The target is an anti-sigma factor antagonist from Bacillaceae.

Target sequence (residues cited without a prefix): MIQLSYSISGEHIVIQLSGDLDIESTELIEQELIPMLEKYQSIRLDFEKVLFVDSSGIGILMFLVQTLQEQNKEITICNVTAEVMEVLKLLQIPEILGESIFA

Starting antibody Fv (heavy chain H: and light chain L:, each numbered sequentially): VH: EVQLVQSGAEVKKPGSSVKVSCKASGGTFSKSAISWVRQAPGQGLEWMGVIDISRDTTNYAQKFQGRVTITADESTSTAYMELSSLRSEDTAVYYCARSEDNPLRIEYWGQGTLVTVSS VL: NFMLTQPHSVSESPGKTVTISCTRSSGSSVVMQAQWYQQRPGSAPTTVIYENDKRFSGVPDRFSGSIDSSSNSASLTISGLKTEDEADYYCQSDDVLDIILVFGGGTKLTVL

Predicted complex (target, then binder):
Amino acid sequence: MIQLSYSISGEHIVIQLSGDLDIESTELIEQELIPMLEKYQSIRLDFEKVLFVDSSGIGILMFLVQTLQEQNKEITICNVTAEVMEVLKLLQIPEILGESIFA
Amino acid sequence: EVQLVQSGAEVKKPGSSVKVSCKASGGTFSKSAISWVRQAPGQGLEWMGVIDISRDTTNYAQKFQGRVTITADESTSTAYMELSSLRSEDTAVYYCARSEDNPLRIEYWGQGTLVTVSS
Amino acid sequence: NFMLTQPHSVSESPGKTVTISCTRSSGSSVVMQAQWYQQRPGSAPTTVIYENDKRFSGVPDRFSGSIDSSSNSASLTISGLKTEDEADYYCQSDDVLDIILVFGGGTKLTVL
């Protein structure tokens, strides 16, 4: 089960995700996180505590990133663990979303 | 140094309104948020609302929605809280409270303004 | 909308350590953030802890804050208690989505 915490600084918000990014993350991302982010122009997703992603979680991540980009927001993803990044690379997610998003 | 200086004590009759001012100095007023918090005699702190000047938004506690108006004047670096339809239960010390950026917390407090509602 | 519950009062001797709890009434996937304020008798509140565990400027390092997400609670710990620490202490949290601030009921600390 995924949880989130936040840190607000100027036009920035940093969201730290903690736990597994999977199908159970859908409601949190769609119903809570996306509405929360509407008032910020710069978003950083901190993946340090994201331990596991599956195909459903990757789909939800792509939806989140694309939704924020359609709103003309700046979004970056940081601190992705080696294990999770390997999964993302196998599915070519950095190429699909843009490698500059990953810092 | 950030300082908040509030207007003086007021005595009001039931049914009237009060408007308390909060003059800010130091920091950058246009990038700040000002909350209003009241404290009835012998009671705890009660949040009333916030104006986020940097993001141009205002949010109120549900209990006060429709009775409270929070505004700011950037030219004078002054925030205001107006509470209407006063009742005896509104007798309290009213504090303005400032953060330099984040509207979800408070960094600096004004000295408080006693508002007494009596007939 | 939620409530924050604090003990009404706590007491402890000079030099000892006290912990004041603050429990959020409803669970959430958004981890609790907490601020702590000190109010001495007859004075305005002052900020002690922000963002869970960060001391505000001028606050002695014997004041510390923490969050326990599993119990949906925050704690203020004061070590090396001094008589000047006798005050009311309030926790505050928020609803980040709706921009609502919530205060706990306050805890009277007595240093005996």
């Amino acid at each position: 089960m995924i949880q989130l915490s936040y840190s607000i600084s100027g036009e920035h918000i940093v969201i730290q995700l903690s736990g597994d990014l999977d199908i159970e993350s859908t409601e949190l991302i769609e119903q809570e996180l996306i509405p929360m982010l509407e008032k910020y122009q710069s978003i950083r997703l901190d993946f340090e505590k994201v331990l596991f992603v599956d195909s459903s979680g990757i789909g939800i991540l792509m939806f989140l990133v694309q939704t924020l980009q359609e709103q003309n927001k700046e979004i970056t993803i940081c601190n992705v663990t080696a294990e999770v990044m390997e999964v993302l690379k196998l599915l070519q997610i950095p190429e699909i979303l843009g490698e500059s998003i990953f810092a | 140094e950030v300082q908040l200086v509030q207007s003086g004590a007021e005595v009001k009759k039931p049914g009237s309104s009060v408007k308390v001012s909060c003059k800010a100095s130091g920091g950058t007023f246009s990038k700040s948020a000002i909350s209003w918090v009241r404290q009835a005699p012998g009671q705890g702190l009660e949040w009333m609302g916030v104006i986020d000047i940097s993001r141009d938004t205002t949010n109120y506690a549900q209990k006060f929605q429709g009775r409270v108006t929070i505004t700011a004047d950037e030219s004078t670096s002054t925030a205001y809280m107006e509470l209407s339809s006063l009742r005896s239960e509104d007798t309290a010390v009213y504090y303005c409270a400032r953060s330099e950026d984040n509207p979800l917390r408070i960094e600096y407090w004004g000295q408080g303004t006693l508002v007494t509602v009596s007939s | 909308n939620f409530m924050l519950t604090q003990p009404h009062s706590v007491s402890e001797s000079p030099g000892k350590t006290v912990t004041i709890s603050c429990t959020r009434s409803s669970g959430s996937s958004v981890v609790m953030q907490a601020q702590w304020y000190q109010q001495r008798p007859g004075s305005a509140p002052t900020t002690v802890i922000y963002e869970n565990d960060k001391r505000f400027s001028g606050v002695p390092d014997r004041f510390s804050g923490s969050i326990d997400s599993s119990s949906n609670s925050a704690s203020l710990t004061i070590s090396g208690l001094k008589t000047e620490d006798e005050a009311d202490y309030y926790c505050q949290s928020d609803d980040v989505l709706d921009i609502i601030l919530v205060f706990g009921g306050g805890t009277k600390l007595t240093v005996l």

All structures and changes in binding are computed from modelled interfaces, and none is measured.

## Round 1

The substitutions are H:D101->L + L:S29->F. In CDR-H3, H:D101 hydrogen-bonds to the backbone of target G10. In CDR-L1, L:S29 makes a backbone hydrogen bond with target L4 and touches L28.

The variant is a much poorer predicted binder than the starting design, which stays. It cannot be placed reliably on the target. A lost hydrogen bond or crowding by the ring could be responsible.

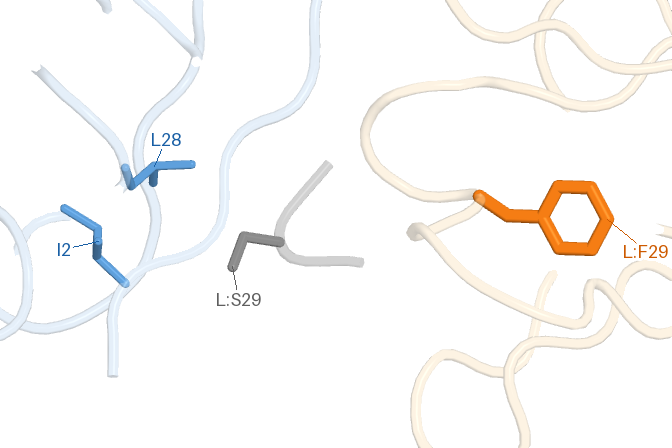
L:S29->F laid onto the earlier pose near I2 and L28, with the old side chain gray, the new one orange and target residues blue. Throughout, dashed lines are the polar contacts of just the one model drawn; only those that persist from model to model count as bonds in the text.

## Round 2

L:S29->N replaces the serine that pairs with the L4 backbone and touches L28.

This is a better predicted binder and becomes the best design so far. Asparagine keeps both contacts, reaches M1 and hydrogen-bonds to the I2 backbone. Its longer polar side chain may suit the exposed backbone at the target's N-terminus.

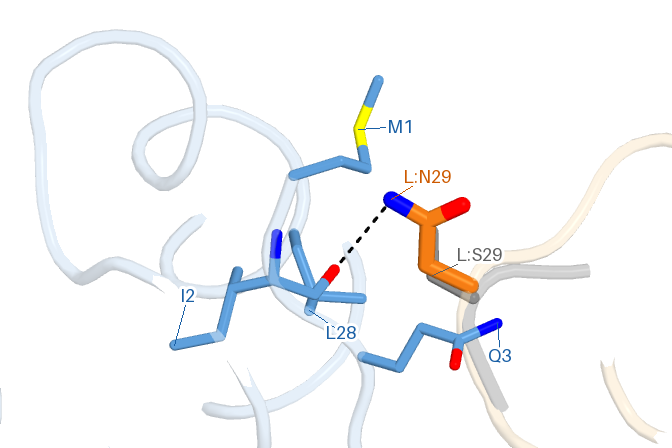
L:S29->N beside target M1, I2, Q3 and L28.

## Round 3

L:V30->L lengthens a CDR-L1 side chain that rests against L4 and Y6 on a target strand.

The result is a much poorer predicted binder, and valine stays. No dependable pose emerges. Both residues are hydrophobic, so the trouble is probably size or shape.

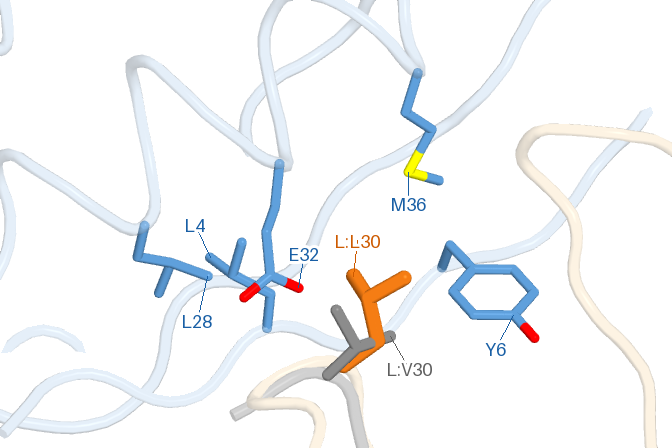
L:V30->L among target L4, Y6, L28, E32 and M36.

## Round 4

L:D94->R reverses the charge of the CDR-L3 aspartate that hydrogen-bonds to Y6.

The variant is a far poorer predicted binder and is dropped. Its placement is uncertain. Arginine is much longer and cannot accept a hydrogen bond from the tyrosine hydroxyl, and either difference could matter.

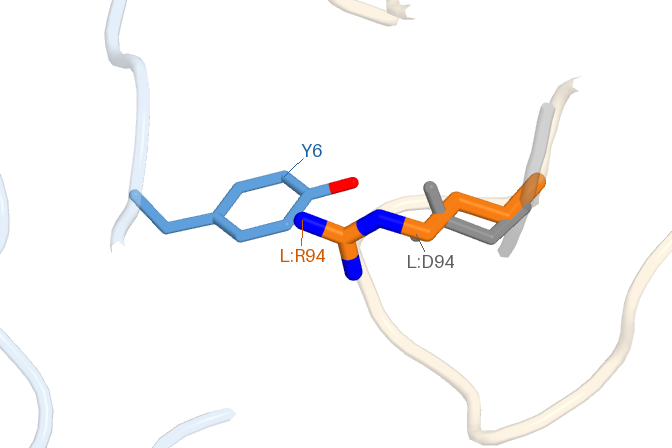
L:D94->R laid onto the earlier pose beside target Y6.

## Round 5

L:V31->E puts a charge in CDR-L1, where valine lies along Q3, L4 and S5 and pairs with the L4 backbone.

This is a much better predicted binder and is carried forward. Glutamate keeps the backbone bond and the L4 and S5 contacts but leaves Q3. Elsewhere, H:R55 meets Y40, H:R105 hydrogen-bonds to Y6 and L:L97 reaches L4, while some packing against I8, Y6 and P35 disappears. The glutamate gains no partner of its own, so the benefit may come from a subtle resettling of the interface.

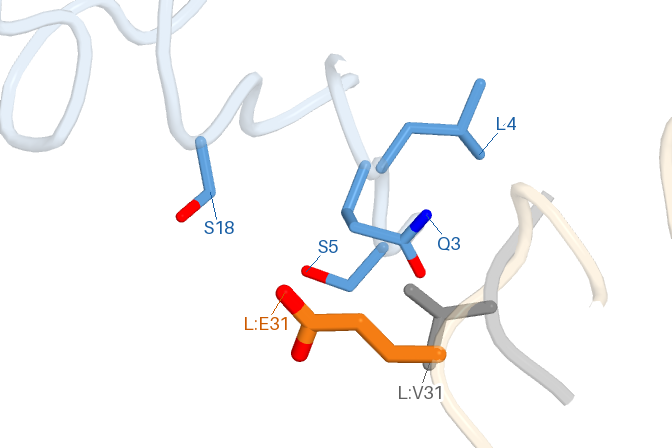
L:V31->E alongside target Q3, L4, S5 and S18.

## Round 6

L:S28->D alters a CDR-L1 serine whose backbone hydrogen-bonds to Q3.

It gives a poorer predicted binder, so serine remains. The Q3 bond survives, but L:V30 loses contact with Y6. The added charge may nudge the loop out of position.

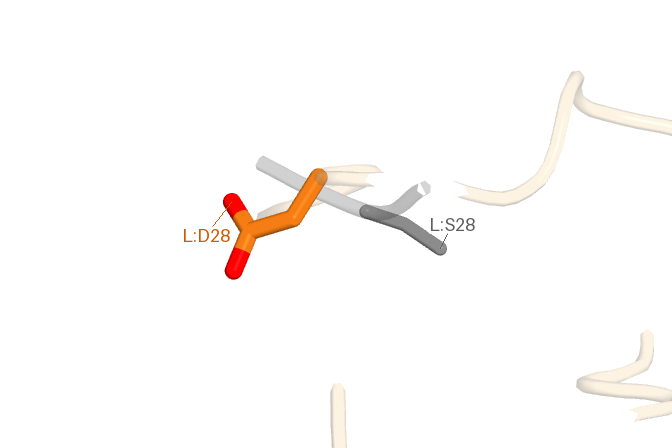
L:S28->D, with no target residue near enough to draw.

## Round 7

L:V30->N places a polar amide where valine touches L4 and Y6.

The variant is a much poorer predicted binder and is set aside. Asparagine only grazes those two residues. Together with round 3, this suggests that the site needs a side chain both nonpolar and compact.

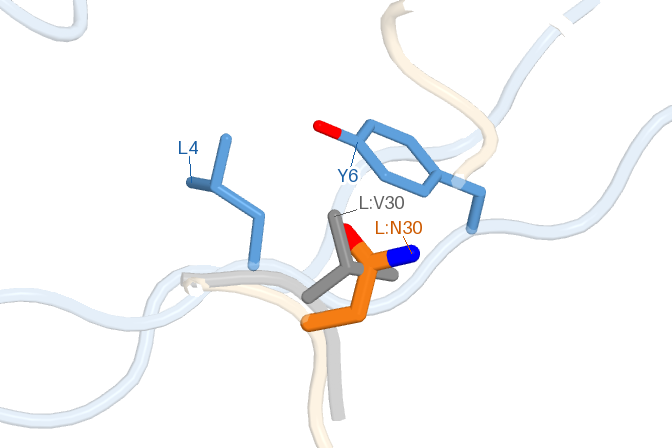
L:V30->N next to target L4 and Y6.

## Round 8

L:N29->I replaces the asparagine that bonds to the I2 and L4 backbones and touches L28.

This is a far poorer predicted binder, and asparagine stays. The model finds no trustworthy pose. Isoleucine has no polar side-chain group, and its branched bulk may fit badly beside the target backbone.

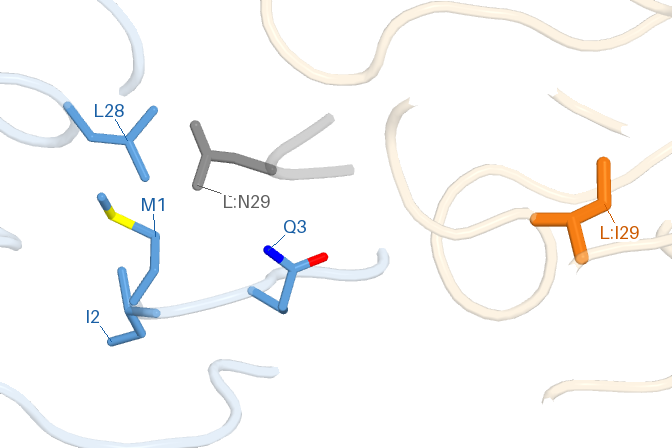
L:N29->I laid onto the earlier pose near target M1, I2, Q3 and L28.

## Round 9

L:N29->F + L:D94->V makes two polar sites hydrophobic. L:N29 contacts I2, L4 and L28, while L:D94 lies against Y6 and hydrogen-bonds to it.

The pair yields a much poorer predicted binder and is discarded. No reliable complex is available to inspect. Each position has already proved sensitive alone, so either substitution could account for the loss.

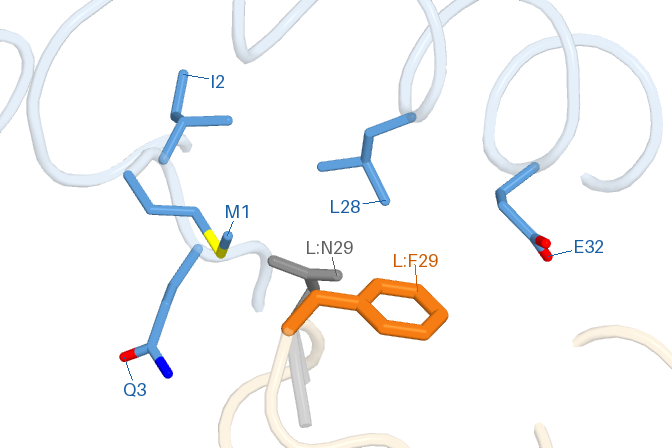
L:N29->F with target M1, I2, Q3, L28 and E32.

## Round 10

The substitutions are H:R105->F + L:L97->I. In CDR-H3, H:R105 hydrogen-bonds to Y6. In CDR-L3, L:L97 nestles between L4 and the helical residues E32, L33 and M36.

The variant is a much poorer predicted binder and is not kept. Phenylalanine finds no stable contact. Isoleucine retains E32 and M36 and bonds through its backbone to K39, but loses L4 and L33. Shallower packing or the missing Y6 bond may outweigh the contacts gained elsewhere with I8 and Y6.

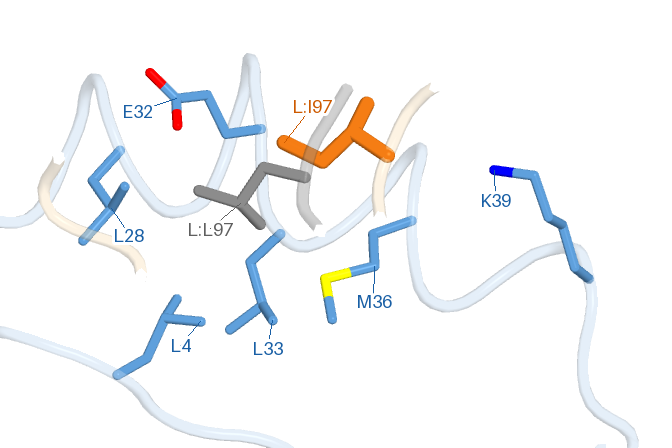
L:L97->I among target L4, L28, E32, L33, M36 and K39.

## Round 11

L:N29->S restores the starting serine where asparagine contacts I2, L4 and L28.

This is about as good a predicted binder as the best design so far, which keeps its asparagine. Serine holds L4 and L28 but lacks the I2 bond. Despite round 2, that bond seems to add little now that L:E31 is present.

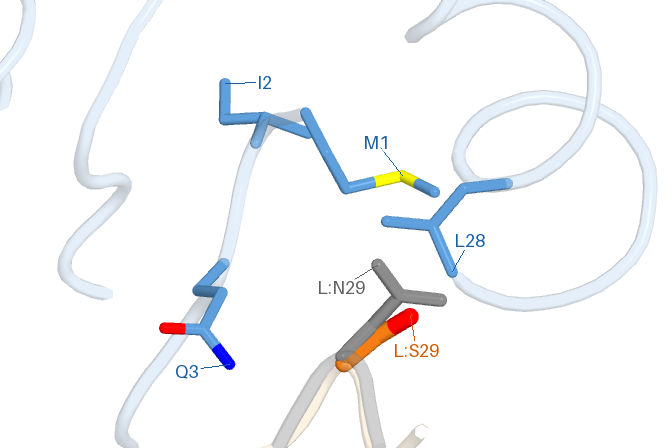
L:N29->S beside target M1, I2, Q3 and L28.

## Round 12

L:L97->H brings a polar ring to the leucine site bounded by L4, E32, L33 and M36.

The result is a much poorer predicted binder, so leucine stays. The pose shifts, with histidine touching M36 and hydrogen-bonding to E38. New contacts form with I8 and E32, but the H:R105 bond to Y6 and the L:N29 bond to I2 break. Histidine probably cannot settle into this largely hydrophobic patch.

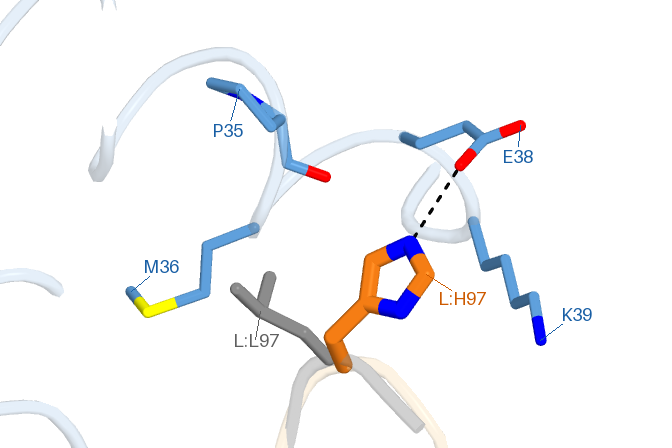
L:L97->H near target P35, M36, E38 and K39, with the old binder laid onto the new pose.

## Round 13

L:D98->K changes a CDR-L3 aspartate that sits close to E32, also negatively charged, on the target helix.

This is a much better predicted binder and becomes the best design so far. Lysine forms a salt bridge with E32. L:L97 also reaches L28 and L:I99 touches K39, although H:L104 and H:R105 let go of Y6. Turning repulsion into attraction is the likely reason for the gain.

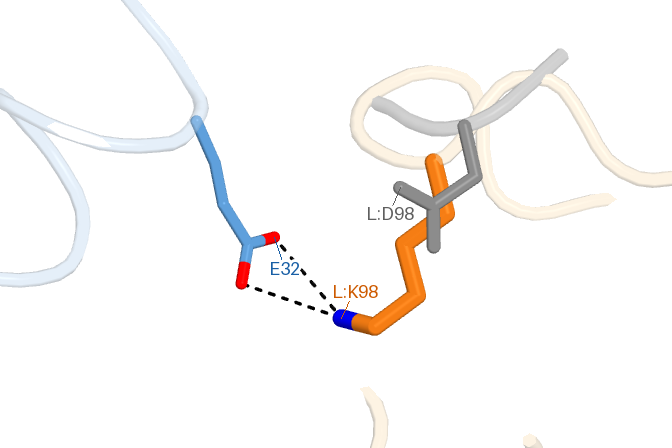
L:D98->K beside target E32.

## Round 14

L:D94->P puts proline in place of the aspartate that touches and hydrogen-bonds to Y6.

The variant is a far poorer predicted binder and is dropped. Proline scarcely reaches Y6. L:Q33 picks up a hydrogen bond to that tyrosine, but packing is lost between L:E31 and L4 and between L:L97 and L28. Like arginine and valine, proline lacks a side-chain acceptor, and it may also distort the loop.

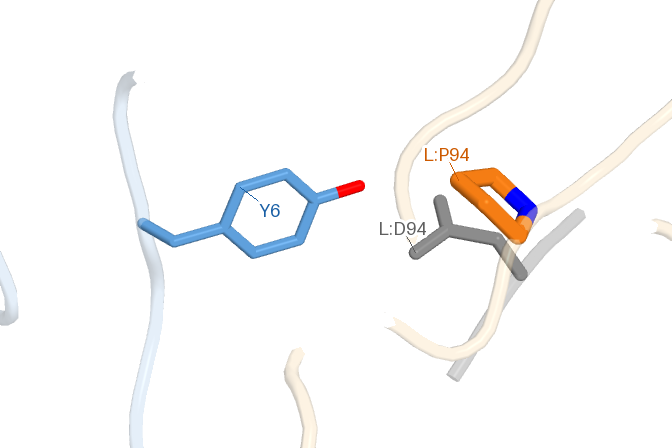
L:D94->P next to target Y6.

## Round 15

L:V30->D + L:L97->F changes two residues that meet at L4. The valine also touches Y6, and the leucine L28, E32 and L33.

Together they give a much poorer predicted binder, and neither is kept. The binding geometry is unresolved. A charge against nonpolar surface and an oversized ring are both plausible causes, which this round cannot separate.

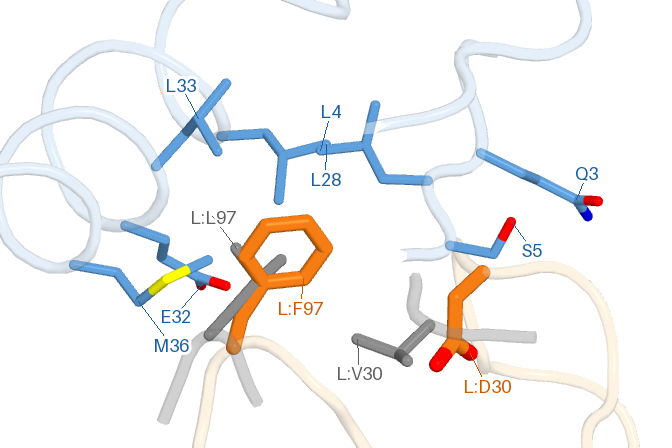
L:V30->D + L:L97->F with target Q3, L4, S5, L28, E32, L33 and M36.

## Round 16

H:D101->E + L:V96->I adds one carbon to each side chain. H:D101 touches S9 and bonds to the G10 backbone, while L:V96 in CDR-L3 lies against Y6 and M36.

This is a better predicted binder, and both substitutions are carried forward. Glutamate keeps the G10 bond but leaves S9, isoleucine keeps both partners, and H:N102 gains contact with Y6. Fuller packing or an easier reach to G10 may help, but neither substitution is tested alone.

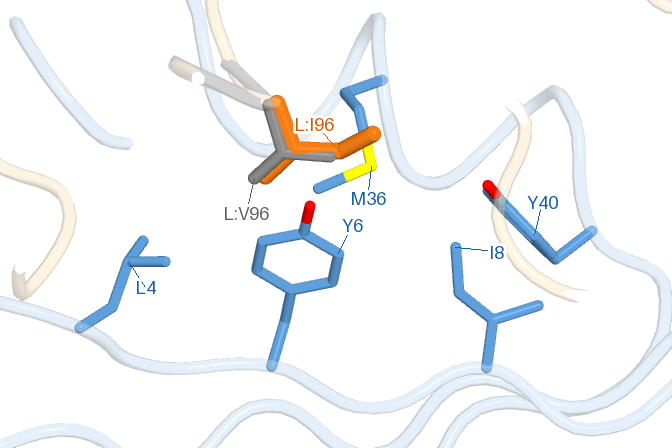
L:V96->I among target L4, Y6, I8, M36 and Y40.

## Round 17

The substitutions are H:R55->F + L:N29->V. In CDR-H2, H:R55 bonds to the G10 backbone and leans on Y40. L:N29 contacts I2, L4 and L28.

The variant is a poorer predicted binder and is set aside. Phenylalanine touches K39 instead, and valine keeps L4 and L28 without the I2 bond. H:D52 gains a salt bridge to K39, while H:T57 and H:N102 lose packing. Round 11 suggests that the I2 bond is dispensable, so the lost arginine contacts or valine's branching are likelier causes.

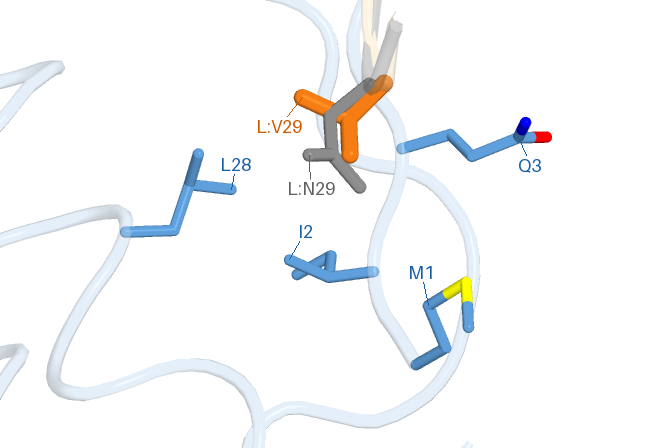
L:N29->V beside target M1, I2, Q3 and L28.

## Round 18

L:S28->T adds a methyl group to a serine that now only brushes Q3.

The variant is a comparable predicted binder, and serine stays. Threonine is just as marginal a contact, suggesting that this edge position has room for a small neutral change.

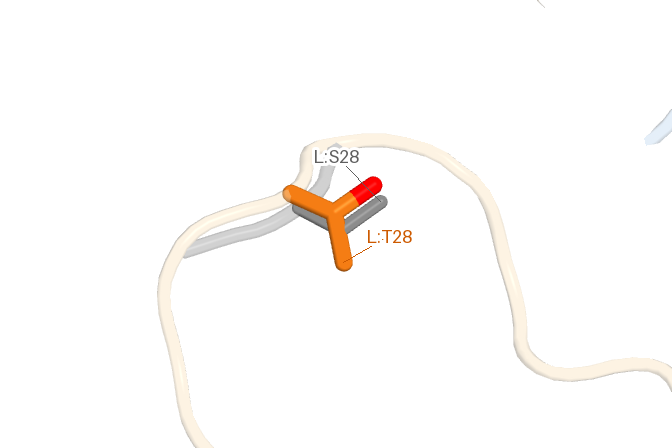
L:S28->T, with no target residue within drawing distance.

## The best design

The round 16 design is the best overall, a much better predicted binder than the start, with a confidently modelled interface. It carries H:D101->E + L:S29->N + L:V31->E + L:V96->I + L:D98->K.

Final sequence: VH: EVQLVQSGAEVKKPGSSVKVSCKASGGTFSKSAISWVRQAPGQGLEWMGVIDISRDTTNYAQKFQGRVTITADESTSTAYMELSSLRSEDTAVYYCARSEENPLRIEYWGQGTLVTVSS VL: NFMLTQPHSVSESPGKTVTISCTRSSGSNVEMQAQWYQQRPGSAPTTVIYENDKRFSGVPDRFSGSIDSSSNSASLTISGLKTEDEADYYCQSDDILKIILVFGGGTKLTVL

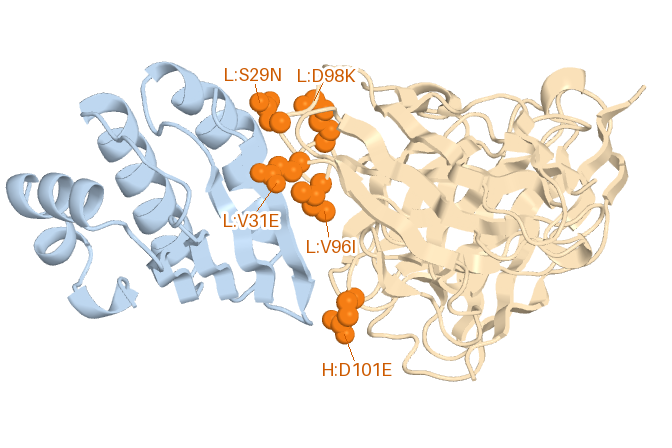
The whole final complex, with the target pale blue, the binder pale orange and side chains that differ from the start as orange spheres.

## What this target wants

The predictions favor an interface carried mainly by the light chain. CDR-L1 pairs with the target backbone at L4, using a small polar residue at L:29 (asparagine or serine) and glutamate in preference to valine at L:31. Between them, compact L:V30 covers L4 and Y6.

In CDR-L3, they favor aspartate at L:94 to hydrogen-bond with Y6, leucine at L:97 between strand and helix, and lysine at L:98 opposite E32. Isoleucine at L:96, against Y6 and M36, is favored jointly with glutamate at H:101. The heavy chain holds the G10 backbone through H:R55 and H:E101, though both positions are varied only in paired substitutions.

The predictions argue against bulky hydrophobic residues at L:29, larger or polar ones at L:30, replacing L:D94, reshaping L:L97, and negative charge at L:28 or L:98.